Researcher: The target is a peptidase A2 domain-containing protein from the liverwort Marchantia polymorpha, possibly just one domain of it.

Target sequence: MVDNQTGLFRLVSSTGHVYVPARVLVDSGAQPLMLGKAACISLGIRILELEPCPFKIQTSLGGASDRSYFMTKESIAVQLRHDHAHNSSQFGVRAVVTSAESYDVLVGGAVLYPMGFRMDYWTEIAAYRLGWQSGDGRLSEQPVRFIS

Starting 93-residue minibinder: ESFFHQFRIAVLRALGASEEEIEKFSKAFSEFEEERRKNPKKYEGPGAMERRRELLLEMAKEYGLSEELERYMEQAEKKFGEFYVDALKELLQ

In silico complex, binder last:
């Protein structure tokens, strides 16, 4: 569980709501961006903005579920902080909505892979590409902390 | 000791490091964290991952274990990958 005190991850809804989650679960074994209960409230996610999720959801936390899920009709922008103060890496993905209270946001491969995100436990650094859409982005390297 | 300190030790044990090696690595990792605390600007920002890796190996070198640590780090990357899910499960045992 990543402690997001520095605002490494920032989310923006399709209606412009900005949310900085406190607890981010980075899970490369999961595919989607998943919103916990607190995130759904803070982003102002309404039931009319949801539709049935067309695929089965699995996570690495041992909570594999046969449940049907809902997902947002519109993309949620995931913004990552960069070493250059005014630059951000941004990627829009549709999010799966949950009632989870054990995390605020779960970040899966649909976000991690396009930006080349990796976490190095030896050095305690998260690395990802700046400006992934332009194709010339340099790696941003940010300190990462874990919640015990 | 930090979560990452304990995690590094757990990974080394899972890879078969001896208790003598573990004792020395634990001291090296403590010195690594102390040096980062004393000089945070050097070990943050662009290139910080590589500078931190160099520091970590230098701390291990003071105990004669720099090459061993480098090999363990390569083995860990191959076995667990960059996202460390299986290593986290072992840490929680």
């Amino acid at each position: 569980m990543v402690d997001n005190q520095t605002g490494l991850f920032r989310l923006v809804s399709s209606t412009g709501h900005v949310y900085v989650p406190a607890r981010v679960l980075v899970d490369s074994g999961a595919q989607p961006l998943m919103l916990g209960k607190a995130a759904c409230i803070s982003l102002g996610i309404r039931i009319l903005e949801l539709e049935p999720c067309p695929f089965k959801i699995q996570t690495s936390l041992g909570g594999a579920s046969d449940r049907s899920y809902f997902m947002t009709k519109e993309s949620i922008a995931v913004q990552l902080r960069h070493d250059h103060a005014h630059n951000s890496s941004q990627f829009g993905v549709r999010a799966v909505v949950t009632s989870a209270e054990s995390y605020d946001v779960l970040v899966g491969g649909a976000v991690l892979y396009p930006m080349g995100f990796r976490m190095d436990y030896w050095t305690e650094i998260a690395a990802y590409r700046l400006g992934w859409q332009s194709g010339d982005g340099r790696l941003s390297e940010q300190p990462v902390r874990f919640i015990s | 000791e930090s979560f990452f300190h304990q995690f590094r030790i757990a990974v080394l044990r899972a890879l078969g490091a001896s208790e003598e090696e573990i004792e020395k690595f634990s001291k090296a990792f403590s010195e690594f964290e102390e040096e980062r605390r004393k000089n945070p600007k050097k070990y943050e920002g662009p290139g910080a991952m590589e500078r931190r890796r160099e520091l970590l190996l230098e701390m291990a070198k003071e105990y004669g274990l720099s090459e061993e640590l480098e090999r363990y780090m390569e083995q860990a990357e191959k076995k667990f990958g960059e996202f460390y899910v299986d290593a986290l499960k072992e840490l929680l045992q």

Where is the site?

Modeller: It centres on the target's Tyr121–Glu124 loop and flanking strands, with Glu141 and Phe146 nearby. All structures and binding changes here are computed, not measured. Each mutant is compared with the current lead, initially the starting design.

Researcher: How does binding compare after Phe4Ile, Pro46Lys and Phe83Asp?

Modeller: It is predicted to be worse. Phe4, in helix 1, lay against target Tyr121, Glu124, Val144 and Phe146; loop residues Pro46 and Phe83 met target Asp83 and Phe117, respectively. The mutant's placement is uncertain, and no single edit can be blamed.

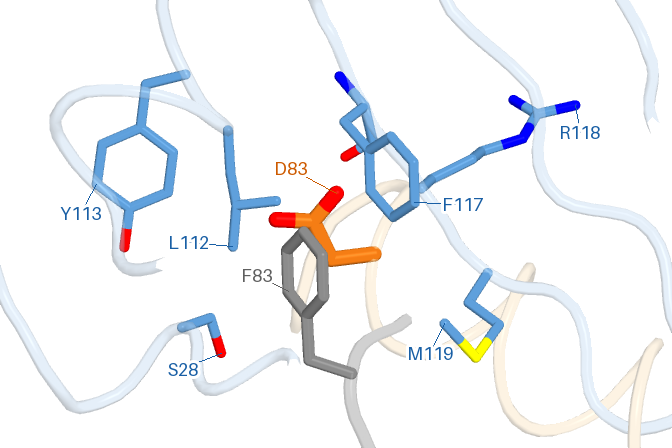
Phe83Asp overlaid on the earlier pose near Ser28 and Phe117, with the old side chain gray, the new orange and target residues blue. Only one of the repeated predictions is pictured each time, with dashes for its possible hydrogen bonds; only those that persist from model to model count as bonds in the text.

Researcher: Does binding go down with Phe4Asp, Arg8Met and Leu12Arg in helix 1?

Modeller: Yes, predicted binding falls sharply, with no reliable pose. Arg8 formed a salt bridge with target Glu124 and, like Leu12, touched target Trp122. Removing that bridge while charging two hydrophobic positions is plausibly costly.

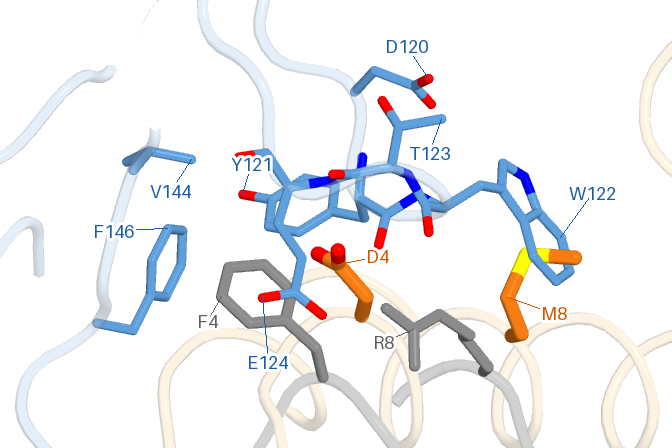
Phe4Asp and Arg8Met overlaid on the earlier pose, near target Tyr121, Trp122 and Glu124.

Researcher: Is binding enhanced by Glu44Leu, in a loop?

Modeller: No, it is predicted to diminish. Glu44 only grazed target Pro143, and the mutant cannot be placed reliably, so contacts offer little explanation.

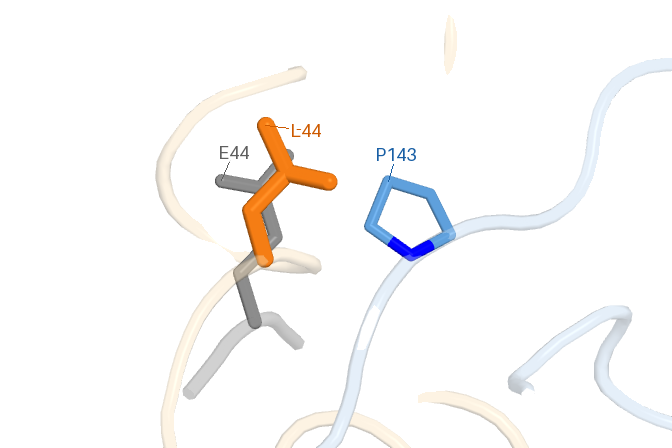
Glu44Leu beside target Pro143.

Researcher: Are Phe7Tyr, Arg52Ile and Glu82Gln likely to reinforce the interaction?

Modeller: No, they are predicted to undermine it, leaving the pose uncertain. Phe7 touched target Tyr121, and Glu82 target Arg118. Arg52, in helix 3, hydrogen-bonded to target Thr123's backbone, which isoleucine's side chain cannot do.

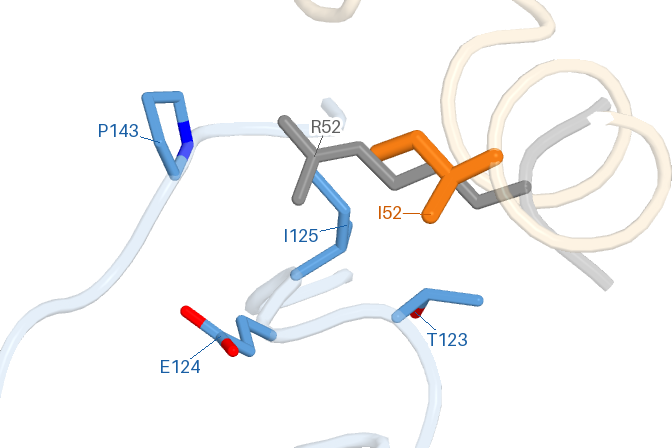
Arg52Ile near target Thr123 and Ile125.

Researcher: Does the binder attach better with Phe32Pro, Leu56Val and Met73Asp, in helices 2, 3 and 4?

Modeller: No, far less well in the prediction, with no dependable placement. Leu56 and Met73 rested against target Trp122, which Phe32 brushed. Proline may disrupt the helix, and aspartate probably suits that nonpolar pocket poorly.

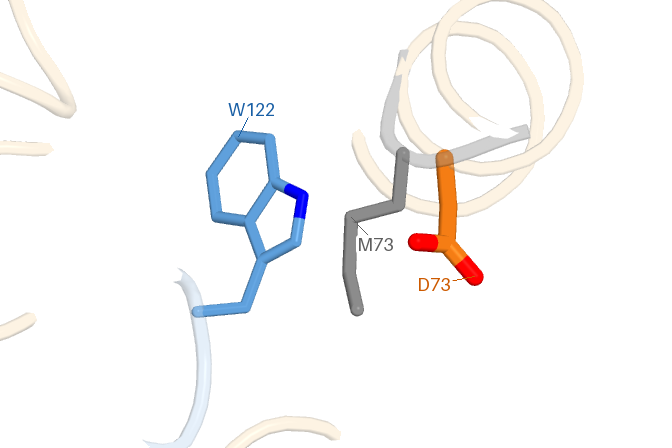
Met73Asp overlaid on the earlier pose, beside target Trp122.

Researcher: Is it a worse binder with Leu12Met alone?

Modeller: Yes, predicted binding is worse and the pose unresolved. Methionine is also hydrophobic, so leucine's branched shape may matter against target Trp122.

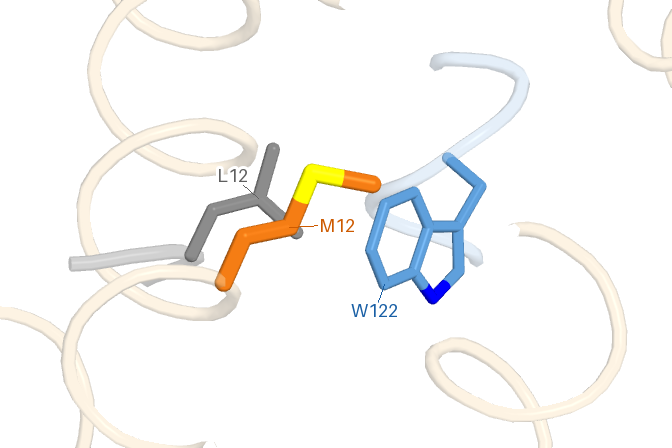
Leu12Met beside target Trp122.

Researcher: How does Val11Ile, in helix 1, compare?

Modeller: It is predicted to bind worse, with an uncertain pose. Val11 also touched target Trp122, perhaps leaving little room for an extra carbon.

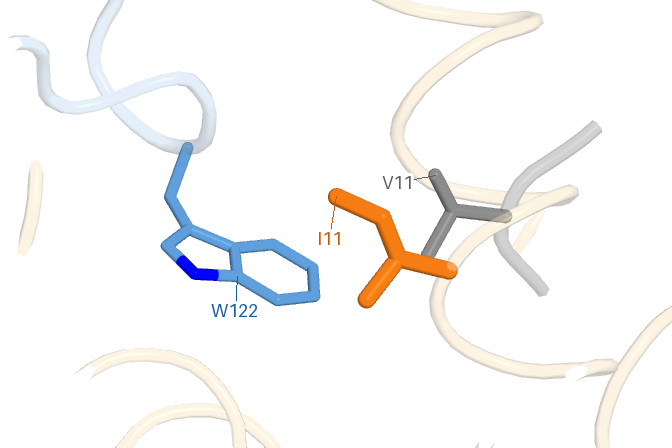
Val11Ile beside target Trp122.

Researcher: Does binding drop with Phe4Arg, Phe32Met and Tyr84Trp?

Modeller: Yes, computed binding drops, and placement is unreliable. Tyr84, in helix 5, lay against target Asp120 and Tyr121. Its enlargement, or a charge among position 4's aromatic partners, could be responsible.

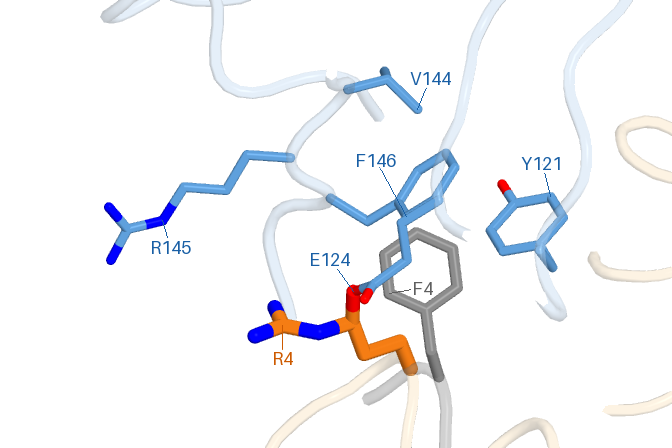
Phe4Arg near target Tyr121, Glu124 and Phe146.

Researcher: Do Leu12Trp, Arg52Leu and Tyr84Lys enhance binding?

Modeller: No, predicted binding is diminished, without a trustworthy pose. Tryptophan may crowd target Trp122, leucine cannot make Arg52's hydrogen bond, and lysine removes a ring beside target Tyr121.

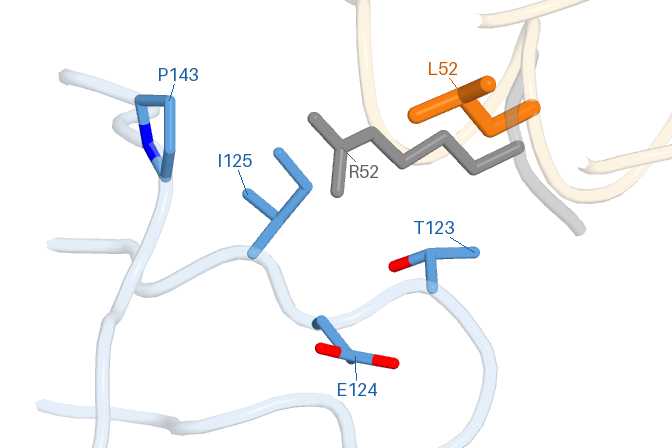
Arg52Leu near target Thr123 and Ile125.

Researcher: Is the interaction reinforced by Arg36Leu in helix 2, Phe83Asp, and Val85Glu in helix 5?

Modeller: Yes, greatly in the prediction, and this becomes the current lead. Position 36 loses its salt bridge to target Glu124, and position 83 leaves target Phe117 to graze Ser28. Position 85 still has no steady partner, while binder Phe3 gains target Tyr121. These contacts hardly explain the gain, and no edit can take sole credit.

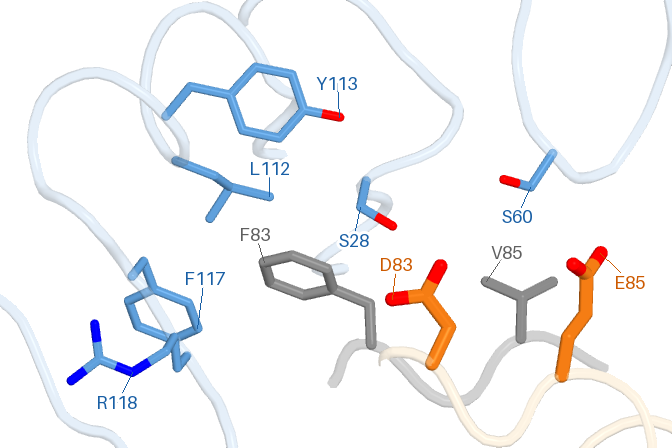
Phe83Asp and Val85Glu near target Ser28, Ser60 and Phe117.

Researcher: Does it attach better with Pro46Phe?

Modeller: No, it is expected to attach less well. Proline sat against target Asp83; phenylalanine only skims that residue and target Glu141. Proline's rigidity may help shape the binder's loop.

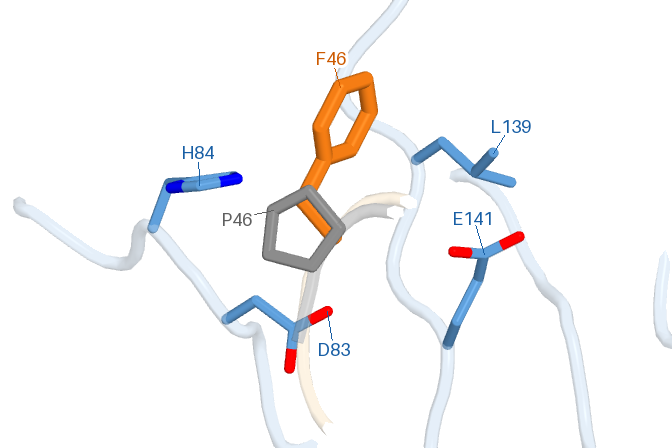
Pro46Phe near target Asp83 and Glu141.

Researcher: Is it a worse binder with Leu12Gln, Glu44Phe and, in helix 4, Ala76Leu?

Modeller: Yes, far worse as modelled, with no settled pose. In the current lead, Glu44 rests on target Pro143, while Leu12 and, faintly, Ala76 touch target Trp122. Added polarity or bulk around that ring may be harmful.

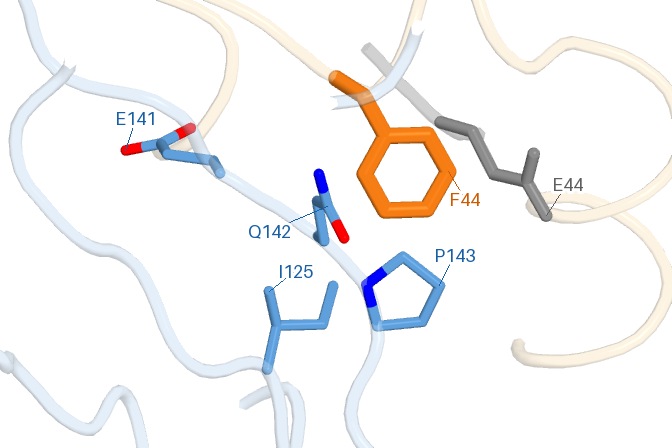
Glu44Phe near target Glu141 and Pro143.

Researcher: How does binding compare after Phe7Trp, Val11Trp and, in helix 2, Glu33Arg?

Modeller: It is predicted to be worse. Trp7 keeps target Tyr121 and adds Trp122, which binder Trp11 also touches. Arg33 turns a like-charge pairing with target Glu124 into a salt bridge. The contacts look favorable and don't explain the loss.

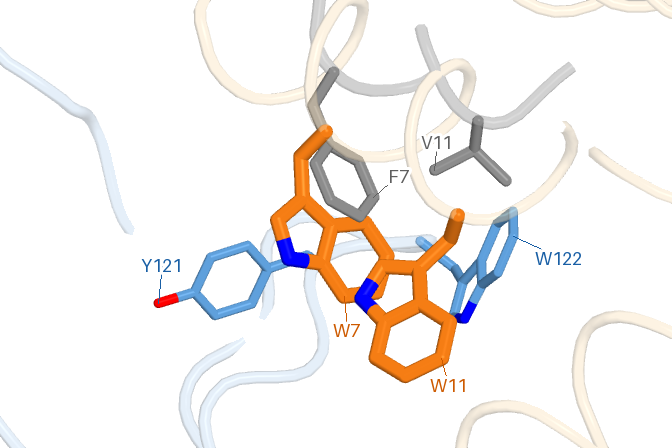
Phe7Trp and Val11Trp beside target Tyr121 and Trp122.

Researcher: Does binding go down with Leu56Asn?

Modeller: No, predicted binding stays about level, and the current lead stands. Nonpolar contact with target Trp122 gives way to a hydrogen bond to its backbone, and binder Leu69 now meets that residue, perhaps compensating.

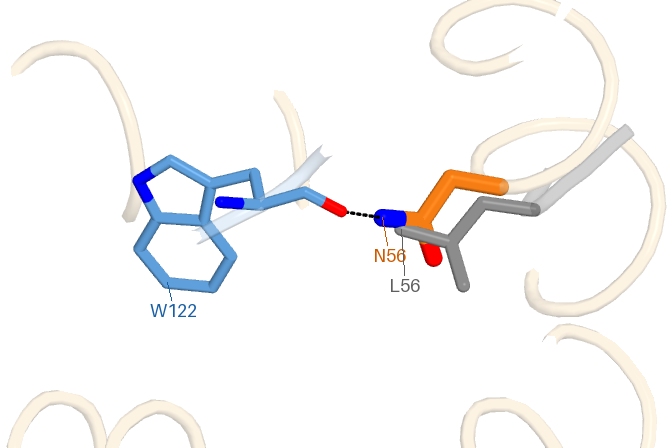
Leu56Asn beside target Trp122.

Researcher: Is binding enhanced by Val11Ile, Phe32Leu and, in helix 3, Ala48Leu?

Modeller: No, it is greatly diminished in the model. Ile11 still touches target Trp122, and Leu32 brushes it. Leu48 reaches target Ile125 and Pro143, with a backbone hydrogen bond to Glu141, but binder Glu44 and Pro46 lose their contacts. The added bulk may displace their loop.

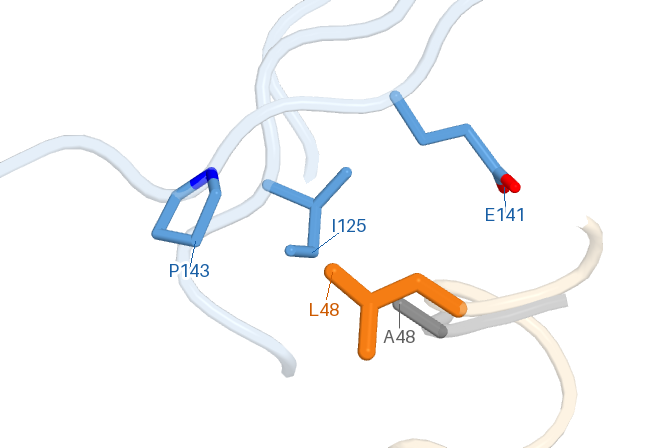
Ala48Leu near target Ile125, Glu141 and Pro143.

Researcher: Is Pro46Val likely to reinforce the interaction?

Modeller: No, it is predicted to weaken it. Valine loses target Asp83 and only grazes target His84 and Glu141. With both small and large replacements faring worse, proline itself seems to matter.

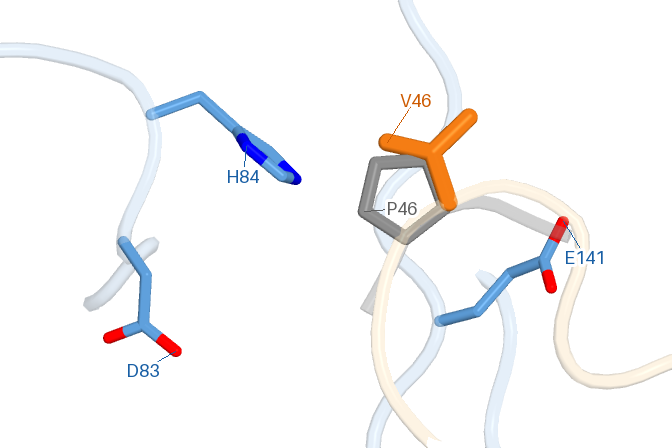
Pro46Val near target Asp83, His84 and Glu141.

Researcher: Does it attach better with Leu12Met, Phe32Asp and Leu36Ala?

Modeller: No, predicted attachment is much poorer. Met12 keeps target Trp122, but positions 32 and 36 lose their light contacts with that loop, and binder Arg52 gains a salt bridge to target Glu124. Stripping hydrophobic bulk from helix 2 may loosen the binder's fold.

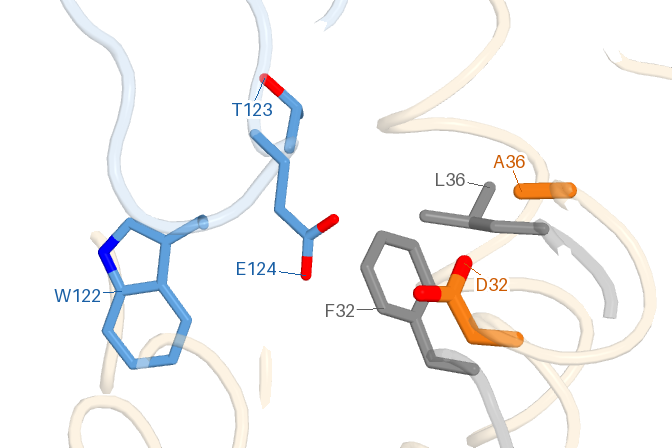
Phe32Asp and Leu36Ala near target Trp122, Thr123 and Glu124.

Researcher: Is it a worse binder with Phe4Ile alone?

Modeller: No, it is predicted to bind far better and becomes the current lead. Isoleucine keeps target Tyr121, Glu124 and Phe146 but releases Val144. Binder Phe3 shifts from target Tyr121 to Ile147 and Ser148, and binder Arg52 gains a hydrogen bond to target Glu124's backbone. A smaller hydrophobic residue may let helix 1 seat better. Phe4Ile and Phe83Asp both appeared in the first mutant, casting suspicion on Pro46Lys there, though the backgrounds differ.

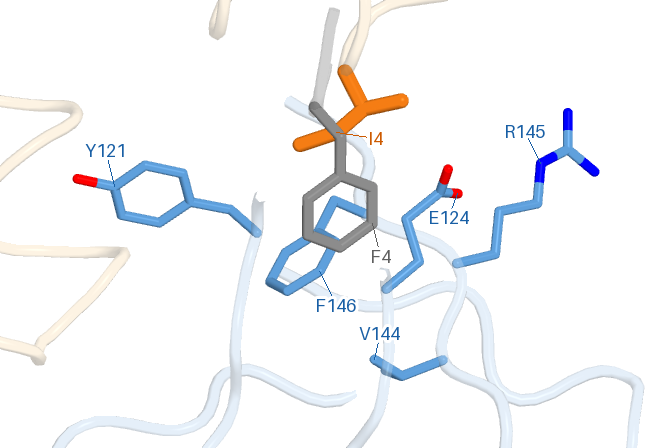
Phe4Ile near target Tyr121, Glu124 and Phe146.

Researcher: Which design is best overall?

Modeller: That one, carrying Phe4Ile, Arg36Leu, Phe83Asp and Val85Glu. Its interface is confidently modelled, and its predicted binding far exceeds the starting design's.

Final sequence: ESFIHQFRIAVLRALGASEEEIEKFSKAFSEFEEELRKNPKKYEGPGAMERRRELLLEMAKEYGLSEELERYMEQAEKKFGEDYEDALKELLQ

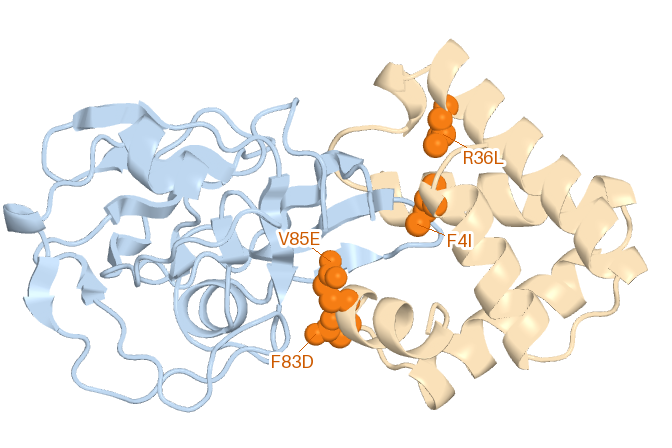
The final complex, with the target pale blue, the binder pale orange and side chains that differ from the start as orange spheres.

Researcher: What does this target want from a binder?

Modeller: The predictions favor a fitted hydrophobic surround for target Trp122, from binder Val11, Leu12, Phe29, Leu56 and Met73, with asparagine tolerated at 56. Against target Tyr121, they favor isoleucine at 4, alongside Phe7 and Tyr84.

Binder Arg8 and Arg52 hydrogen-bond to the target loop's backbone, and Arg8 pairs with target Glu124. Binder Pro46 appears to shape the stretch where Gly47 and Met49 bond through their backbones to target Glu141. At the edge, binder Asp83 and Glu85 hydrogen-bond to target Ser28 and Met1, respectively, but are supported only together with Leu36.

The predictions discourage replacing binder Pro46, Val11 or Leu12, or putting leucine at 44. From combined edits only, they also caution against charge at 4 or 73, losing Arg52 or Phe32, and bulk at 48. Extra contacts alone do not ensure better predicted binding.